Student: A lone phenylalanine sits among the aliphatic and charged side chains of this helical site. It belongs to our target, a STAS domain-containing protein from Actinomadura: MYAHSAGRRPAPGPGSQRSGAPARPGRPSLETRSRAHGPATVLALAGDLVADTVVTAEARILTTVVLSPRPLRLVLDLSGVGAVDSQGAALLAKTRFAVRAARGTLHLVAPYGSPARRVLNRHLLKSAVQRVEDLDTEFGIAPAGS

The starting minibinder is: SRLEVLFVRVLIRQGASEEGFLEFLMNSSLSEEEFAELIDEFVRANGGSPRERREFRRYWREQQ

Modelled complex:
Amino acid sequence: MYAHSAGRRPAPGPGSQRSGAPARPGRPSLETRSRAHGPATVLALAGDLVADTVVTAEARILTTVVLSPRPLRLVLDLSGVGAVDSQGAALLAKTRFAVRAARGTLHLVAPYGSPARRVLNRHLLKSAVQRVEDLDTEFGIAPAGS
Amino acid sequence: SRLEVLFVRVLIRQGASEEGFLEFLMNSSLSEEEFAELIDEFVRANGGSPRERREFRRYWREQQ
């Protein structure tokens, strides 16, 4: 049984290795973290937004939509997102529909040159900003030193 | 999917917008049965008739 056939090669099993490097890549991962920012809820995603992680990402997004204070003002912070595949891109597009269904507003943090920004459709790009603080005027948050 | 169904049911109770509700459903991974159930629940929550429910389900099928 597996046990043991792997000894002839250096001890790695016949793996799911597909990256071309001899080391086994870890599985794609995604961490999520939410916080308040004035009247808004900021949900930050860090890691990969791909087939292996989209179910978890969607669960966190949809839960955040239903549990956040009304009126819903969601900021999806994508600055920490690395790889995005077609399923990840579809989830971002679907997020807009979820927020609209909840009668909310959606903004995205997607800095220029970031991987996430490259997959945003035209509707999402209209709501994209470089950082959360770009929304402070809209959220009624006073600038530092005012 | 089961997650999408649960989300939509909660959102119906919170007072989902009709346009946003339909946009979300049309872009979700739902079976025909799941779609029909959620349409029935949404229309019922908003005082709709069986005829309106049938019209929404027909519309969805035509978009497939």
């Amino acid at each position: 049984m597996y046990a043991h056939s792997a000894g002839r090669r250096p001890a790695p099993g016949p793996g799911s290795q597909r990256s071309g490097a001899p080391a086994r890549p870890g599985r794609p991962s995604l961490e999520t973290r939410s916080r308040a920012h004035g009247p808004a809820t900021v949900l930050a995603l860090a890691g990969d937004l791909v087939a292996d992680t989209v179910v978890t990402a969607e669960a966190r997004i949809l839960t955040t939509v239903v549990l956040s204070p009304r009126p819903l003002r969601l900021v999806l912070d994508l600055s920490g997102v690395g790889a995005v595949d077609s399923q990840g891109a579809a989830l971002l597009a679907k997020t807009r529909f979820a927020v609209r269904a909840a009668r909310g507003t959606l903004h995205l943090v997607a800095p220029y040159g970031s991987p996430a920004r490259r997959v945003l459709n035209r509707h999402l790009l209209k709501s994209a900003v470089q950082r959360v603080e770009d929304l402070d005027t809209e959220f009624g948050i006073a600038p530092a030193g005012s | 999917s089961r997650l999408e169904v649960l989300f939509v049911r909660v959102l119906i109770r919170q007072g989902a917008s009709e346009e946003g509700f339909l946009e979300f459903l049309m872009n979700s991974s739902l079976s025909e049965e799941e779609f029909a159930e959620l349409i029935d629940e949404f229309v019922r929550a908003n005082g709709g008739s069986p005829r309106e429910r049938r019209e929404f389900r027909r519309y969805w099928r035509e978009q497939q």

Tutor: That ring is the target's Phe97. Everything we say about structure and binding is computed, with nothing measured. Swaps are always in the binder, and residues we mention from Glu58 upward are the target's.

Student: In the binder's first helix, Phe7 rests against Leu62, Val65, Val66 and Ala98. Would dropping F7V from the panel mean missing a better binder?

Tutor: Yes, keep it; predicted binding improves. Val7 retains Leu62 and Val66, while binder Leu11 shifts from Ala101 to Val66. A smaller side chain may let the helix settle better. This becomes the best design so far.

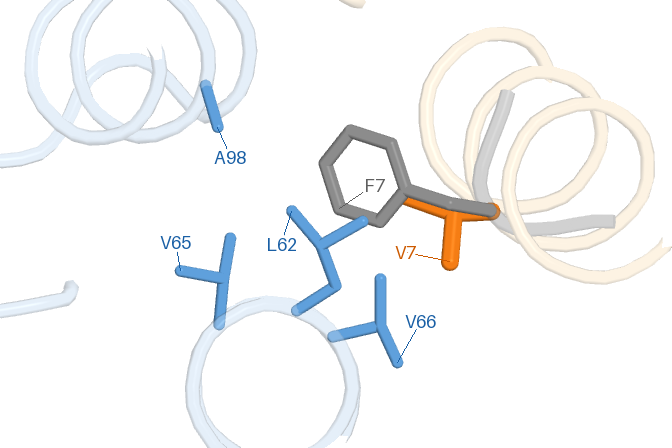
F7V beside target Leu62, Val65, Val66 and Ala98, with the old side chain gray, the new one orange and target residues blue. Dashes in these pictures mark polar contacts in a single prediction; the discussion ignores those that don't recur across predictions.

Student: Binder Glu4 pairs with Lys94 near like-charged Glu58, loop Ser17 hydrogen-bonds to the Arg100 and Ala101 backbone, and Glu19 pairs with Arg100. Is E4Q with S17P and E19D harmful or helpful?

Tutor: Very harmful, the predictions say. Gln4 hydrogen-bonds to Glu58 but loses the salt bridge, while Asp19 keeps its own. Pro17 lacks serine's hydroxyl and amide hydrogen, and those backbone bonds vanish. That may matter, though no swap is isolated.

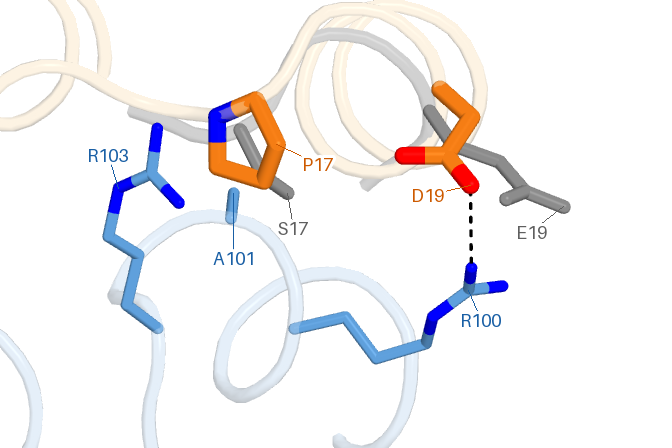
S17P and E19D near target Arg100, Ala101 and Arg103.

Student: Binder Val10 touches Val66. Would V10K make binding worse or better?

Tutor: Neither, as modelled. Lys10 still touches Val66, presumably through its hydrocarbon stem. Val10 stays.

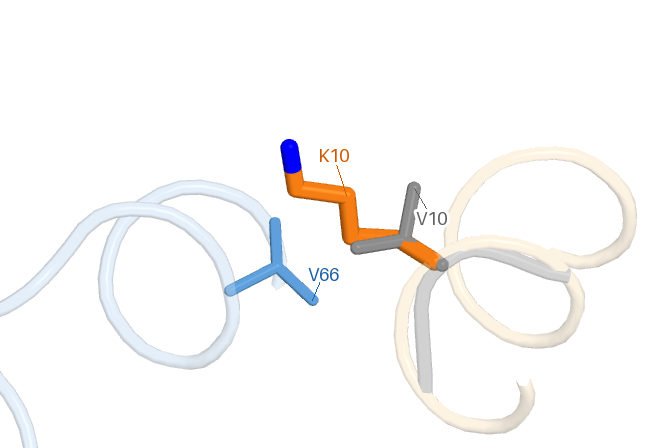
V10K beside target Val66.

Student: In the second helix, binder Phe24 nestles against Leu62, Lys94, Phe97 and Ala98. What happens with F24Y?

Tutor: Predicted binding gets much weaker. Tyrosine keeps those neighbours, but binder Asn27 loses a hydrogen bond to Lys94. The added hydroxyl may fit poorly in this largely greasy spot.

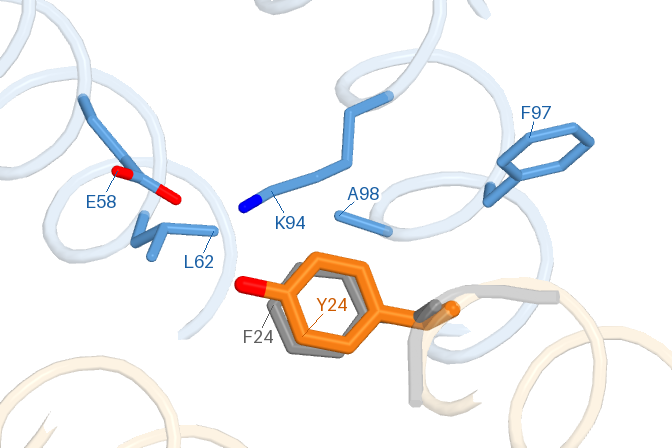
F24Y among target Glu58, Leu62, Lys94, Phe97 and Ala98.

Student: At that same Phe24, does F24V gain or lose affinity?

Tutor: It loses a great deal of predicted affinity, and the binder has no reliable placement. Valine is probably too short to fill the ring's space.

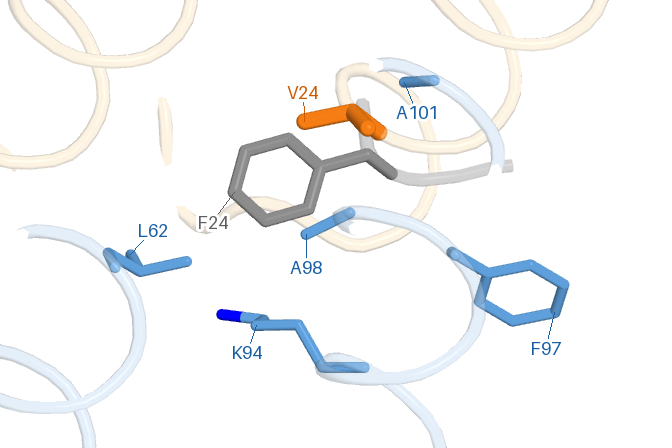
F24V near target Leu62, Lys94, Phe97 and Ala98.

Student: Binder Gly20, in the second helix, just grazes Phe97, Arg100 and Ala101. Tell me plainly whether G20E helps or harms.

Tutor: It harms predicted binding badly, leaving the docking uncertain. Glutamate could pair with arginine in principle, but there seems to be no room for it.

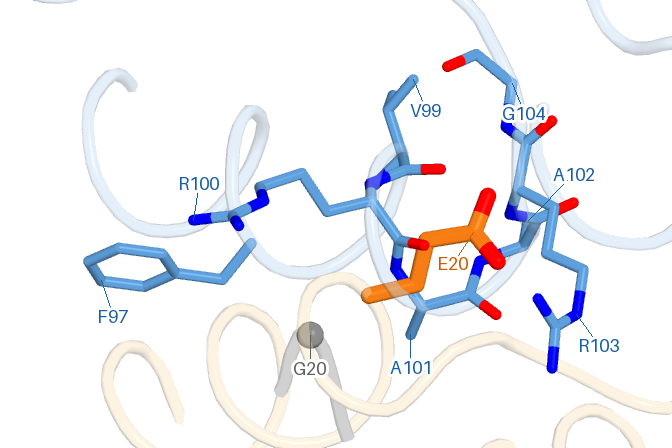
G20E laid onto the earlier design's pose, near target Phe97, Arg100 and Ala101.

Student: Binder Ala16 touches Ala101, Asn27 contacts Lys94 and Phe97, and Ser28 skims Lys94. Would I miss a better binder by dropping the A16W, N27W, S28E candidate?

Tutor: No, drop it; predicted binding falls steeply, with no trustworthy arrangement. The tryptophans may crowd the interface, but blame can't be divided.

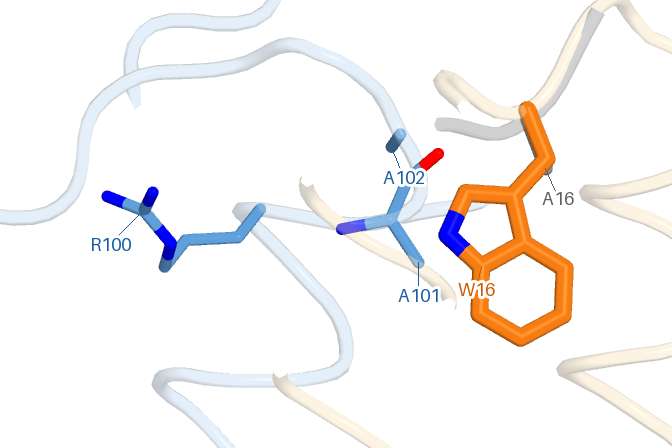
A16W near target Arg100, Ala101 and Ala102.

Student: Binder Leu3, early in the first helix, touches Ala59. Is L3V harmful or helpful?

Tutor: Harmful, by prediction. Val3 touches both Ala59 and Leu62, so the contacts don't explain it. Valine's weaker preference for helices might contribute.

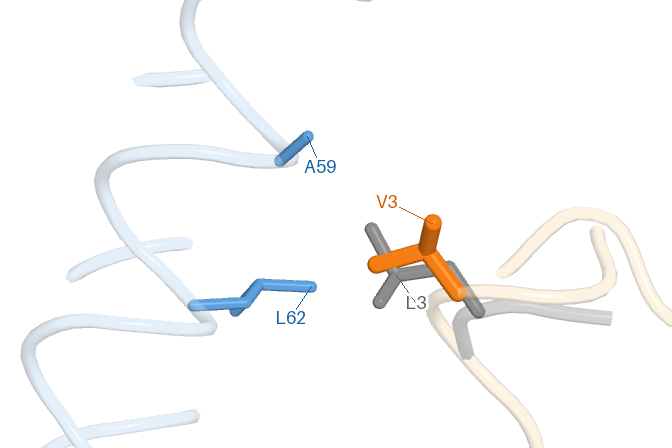
L3V beside target Ala59 and Leu62.

Student: Binder Glu4 pairs with Lys94, Gly20 lies near Phe97, and Glu23 touches Phe97 and pairs with Arg100. Would E4A, G20F and E23D together be worse or better?

Tutor: Far worse in the prediction, with no dependable docking. Alanine can't form a salt bridge, aspartate has less reach, and a ring at 20 may collide. Any could contribute.

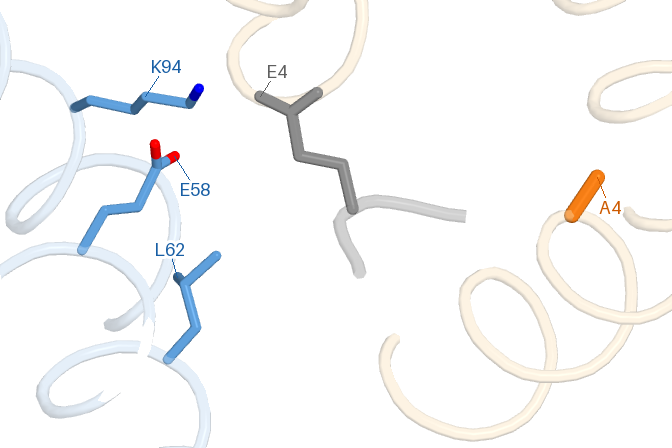
E4A laid onto the earlier design's pose, near target Glu58, Leu62 and Lys94.

Student: Binder Phe21, in the second helix, hardly reaches Ala101. What happens if we go with F21L?

Tutor: Predicted binding improves. Leu21 sits properly against Ala101, perhaps because a flexible aliphatic chain meets that small methyl group more easily than a flat ring. The best design so far now carries F7V and F21L.

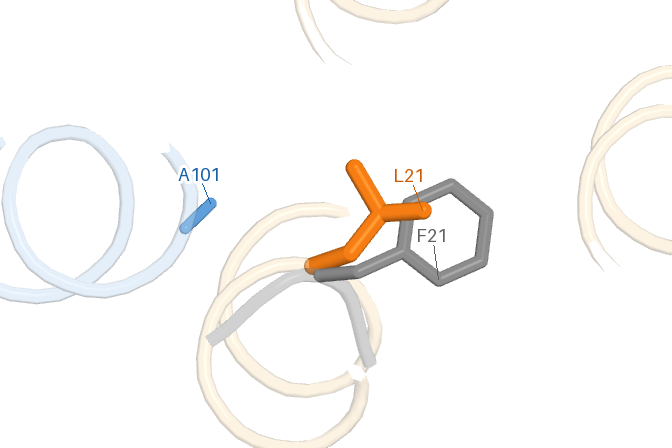
F21L beside target Ala101.

Student: Binder Ser17 bonds to the target backbone, Gly20 grazes Ala101, and Glu23 pairs with Arg100. Does S17T with G20A and E23R gain or lose affinity?

Tutor: Expected affinity drops sharply, and no clear binding mode emerges. Arg23 could repel Arg100, and the added methyl groups could crowd the target; we can't separate these effects.

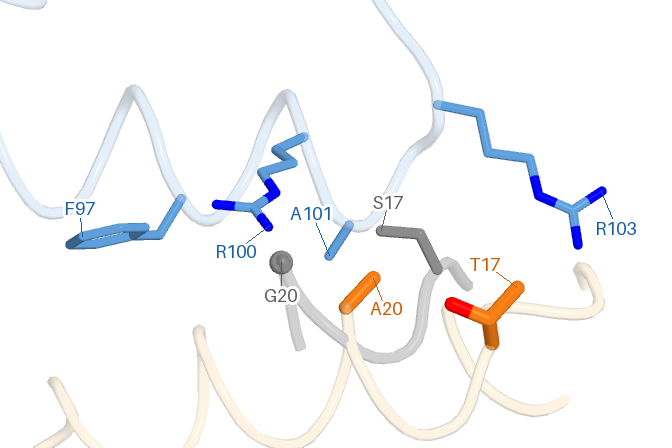
S17T and G20A near target Phe97, Arg100, Ala101 and Arg103.

Student: Back to binder Phe24, against Leu62, Lys94, Phe97 and Ala98. Does F24M help or harm?

Tutor: It harms modelled binding, though less than tyrosine or valine did. Met24 keeps Phe97 and Ala98 but loses Leu62 and Lys94, and binder Leu21 leaves Ala101. A long nonpolar chain seems only a partial substitute for the ring.

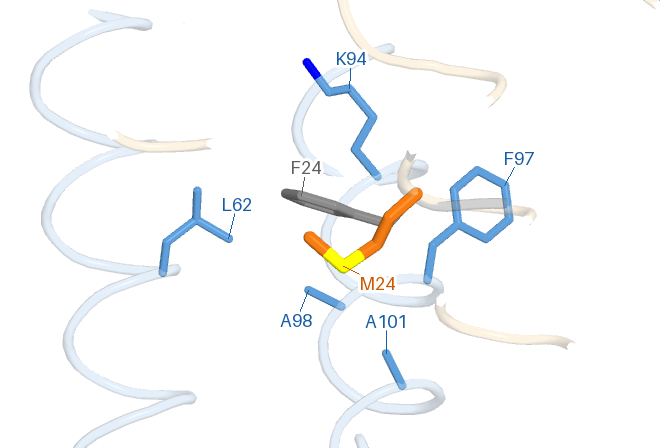
F24M among target Leu62, Lys94, Phe97 and Ala98.

Student: Binder Leu11 touches Val66 and Ala102, loop Gly15 bonds through its backbone to Arg103, and Phe24 meets Phe97. Would dropping L11I with G15E and F24Q cost me a better binder?

Tutor: No; computed binding declines severely, and the placement is unreliable. Polar glutamine at 24 is a plausible cause, given the other swaps there, but it isn't isolated.

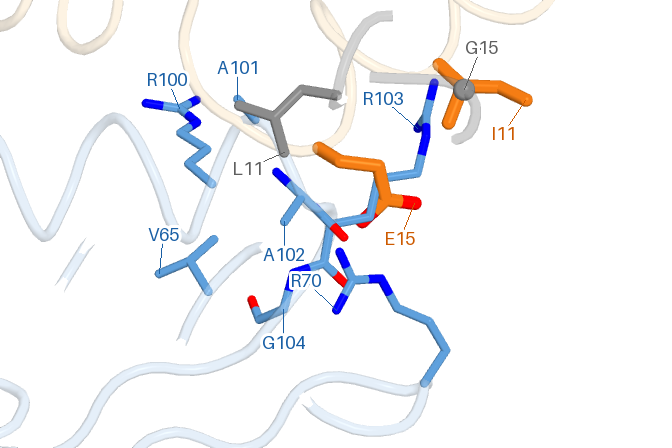
L11I and G15E laid onto the earlier design's pose, near target Val65, Arg70, Ala102 and Arg103.

Student: Binder Val7 touches Leu62 and Val66, while Ala16 and Gly20 only brush the area around Ala101. Is V7I with A16W and G20D harmful or helpful?

Tutor: Predicted to be very harmful, with no convincing fit. Every swap adds bulk, so crowding is plausible, but this says little about isoleucine alone.

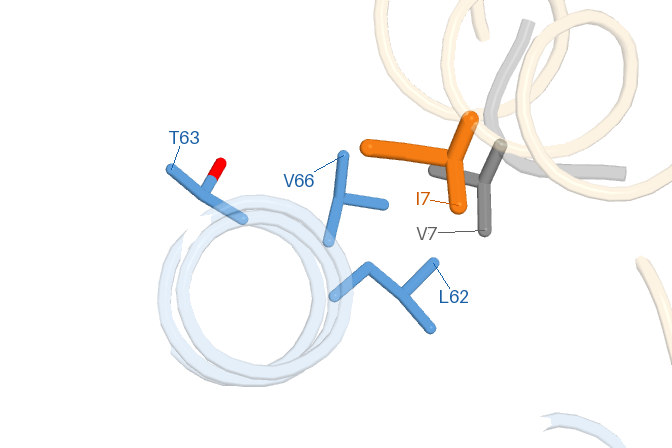
V7I near target Leu62, Thr63 and Val66.

Student: Would G20I alone, at that glycine facing Phe97, Arg100 and Ala101, be worse or better?

Tutor: Much worse, as computed, and the binder finds no definite position. Since charged and greasy replacements both fare badly, size is the likely problem.

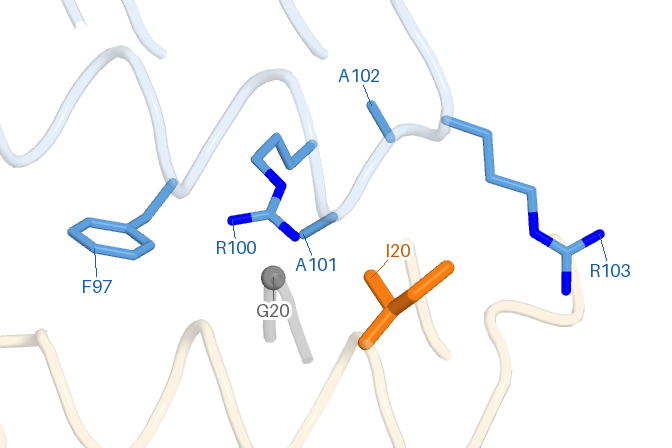
G20I near target Phe97, Arg100 and Ala101.

Student: Binder Gln14 hydrogen-bonds to Arg70 and the Val66 backbone, Ala16 skims Ala101 and Arg103, and Leu21 touches Ala101. What happens with Q14R, A16F and L21F?

Tutor: Predicted binding weakens greatly. Arg14 adds a bond to the Ser68 backbone but brings positive charge beside Arg70. Phe16 takes over Gly15's backbone bond to Arg103, Ser17 loses its bond to Arg100, and Phe21 scarcely meets Ala101. Repulsion and a displaced loop may share the blame.

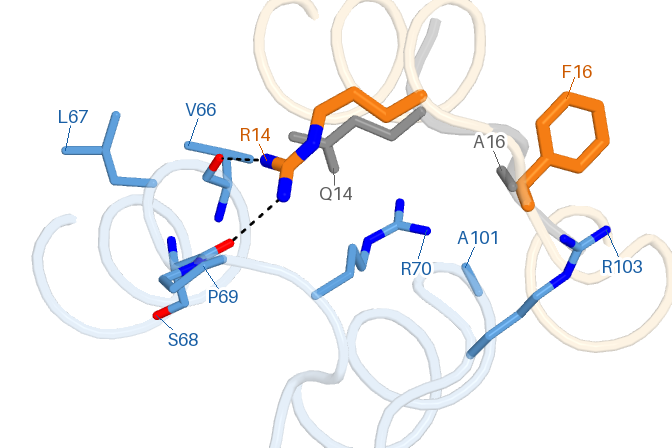
Q14R and A16F near target Val66, Ser68, Arg70, Ala101 and Arg103.

Student: Take that loop's Ala16 alone, lightly touching Ala101 and Arg103. Does A16V gain or lose affinity?

Tutor: It loses heavily in predicted affinity. Val16 presses on Ala101 and bonds through its backbone to Arg103, but binder Ser17 loses its Arg100 bond and Leu21 loses Ala101. The extra bulk seems to disturb its neighbours.

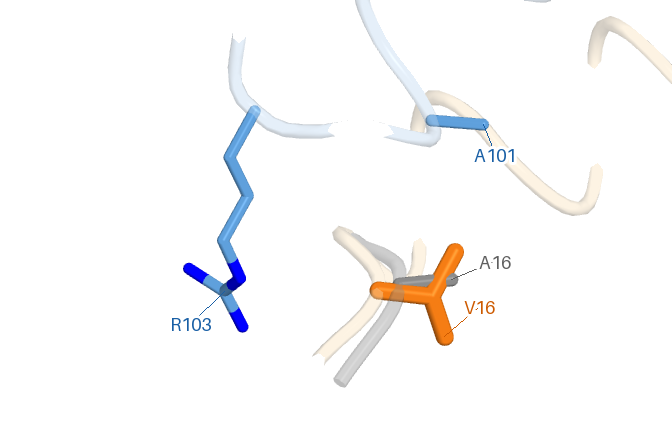
A16V beside target Ala101 and Arg103.

Student: Binder Leu11 lies against Val66 and Ala102. Plainly, does L11Y help or harm?

Tutor: It harms expected binding greatly, and the complex becomes uncertain. A large ring with a hydroxyl probably can't fit between those small nonpolar residues.

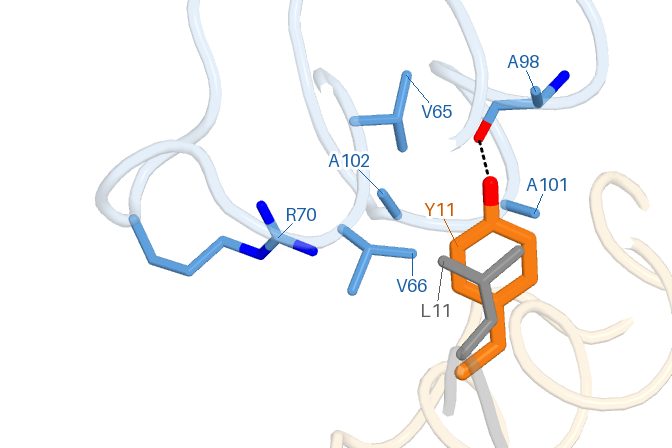
L11Y near target Val66, Arg70, Ala101 and Ala102.

Student: Binder Val8 and Met26 make no lasting target contact, while Asn27 touches Phe97 and has a backbone hydrogen bond with Lys94. Would dropping V8T with M26I and N27L mean missing a better binder?

Tutor: Yes, keep it; predicted binding improves. Leu27 lies against Phe97 and Lys94, plausibly suiting the ring and lysine's hydrocarbon stem. Binder Ala16 settles against Ala101, though Glu23 loses its Arg100 salt bridge. Thr8 and Ile26 still make no steady contact but could act indirectly, so all three swaps share the credit and carry forward.

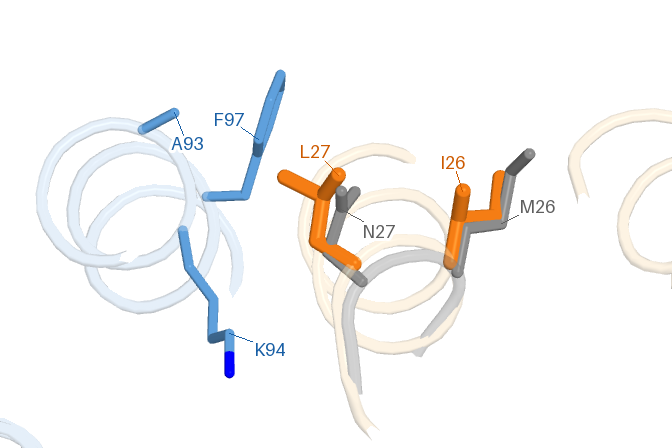
N27L and M26I near target Ala93, Lys94 and Phe97.

Student: Which design is best overall?

Tutor: That one, with F7V, V8T, F21L, M26I and N27L. It is predicted to bind far better than the start, with a confidently modelled interface: SRLEVLVTRVLIRQGASEEGLLEFLILSSLSEEEFAELIDEFVRANGGSPRERREFRRYWREQQ

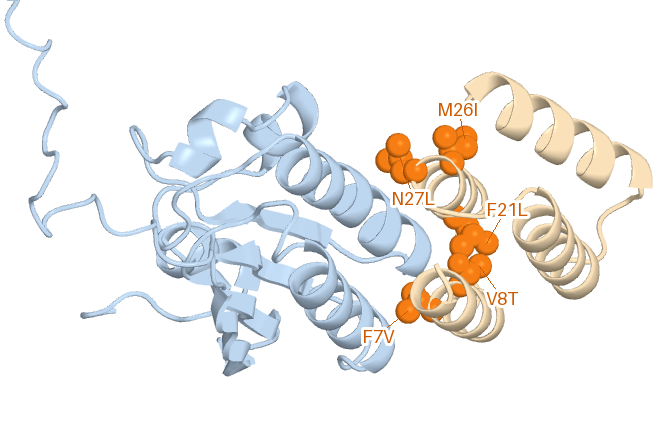
The final complex, with the target pale blue, the binder pale orange and side chains that differ from the start as orange spheres.

Student: So what does this target want?

Tutor: The predictions favor closely fitted nonpolar side chains. In the binder's first helix, Leu3, a compact Val7 and Leu11 cover target Ala59, Leu62, Val66 and Ala102, while position 10 tolerates lysine. In the second, Phe24 spans Leu62, Lys94, Phe97 and Ala98, and Leu21 meets Ala101. Leu27 appears to suit Phe97, though it is never tested alone.

Around them, the favored design keeps Glu4 and Glu19 paired with target Lys94 and Arg100, Gln14 bonded to Val66 and Arg70, and Gly15 and Ser17 bonded along Arg100 to Arg103. Support for these polar contacts is less direct, since they change only in combinations.

The predictions argue for keeping Gly20 and Ala16 small, and against tyrosine at 11, valine at 3, or tyrosine, valine or methionine at 24. Added contacts alone don't promise better predicted binding.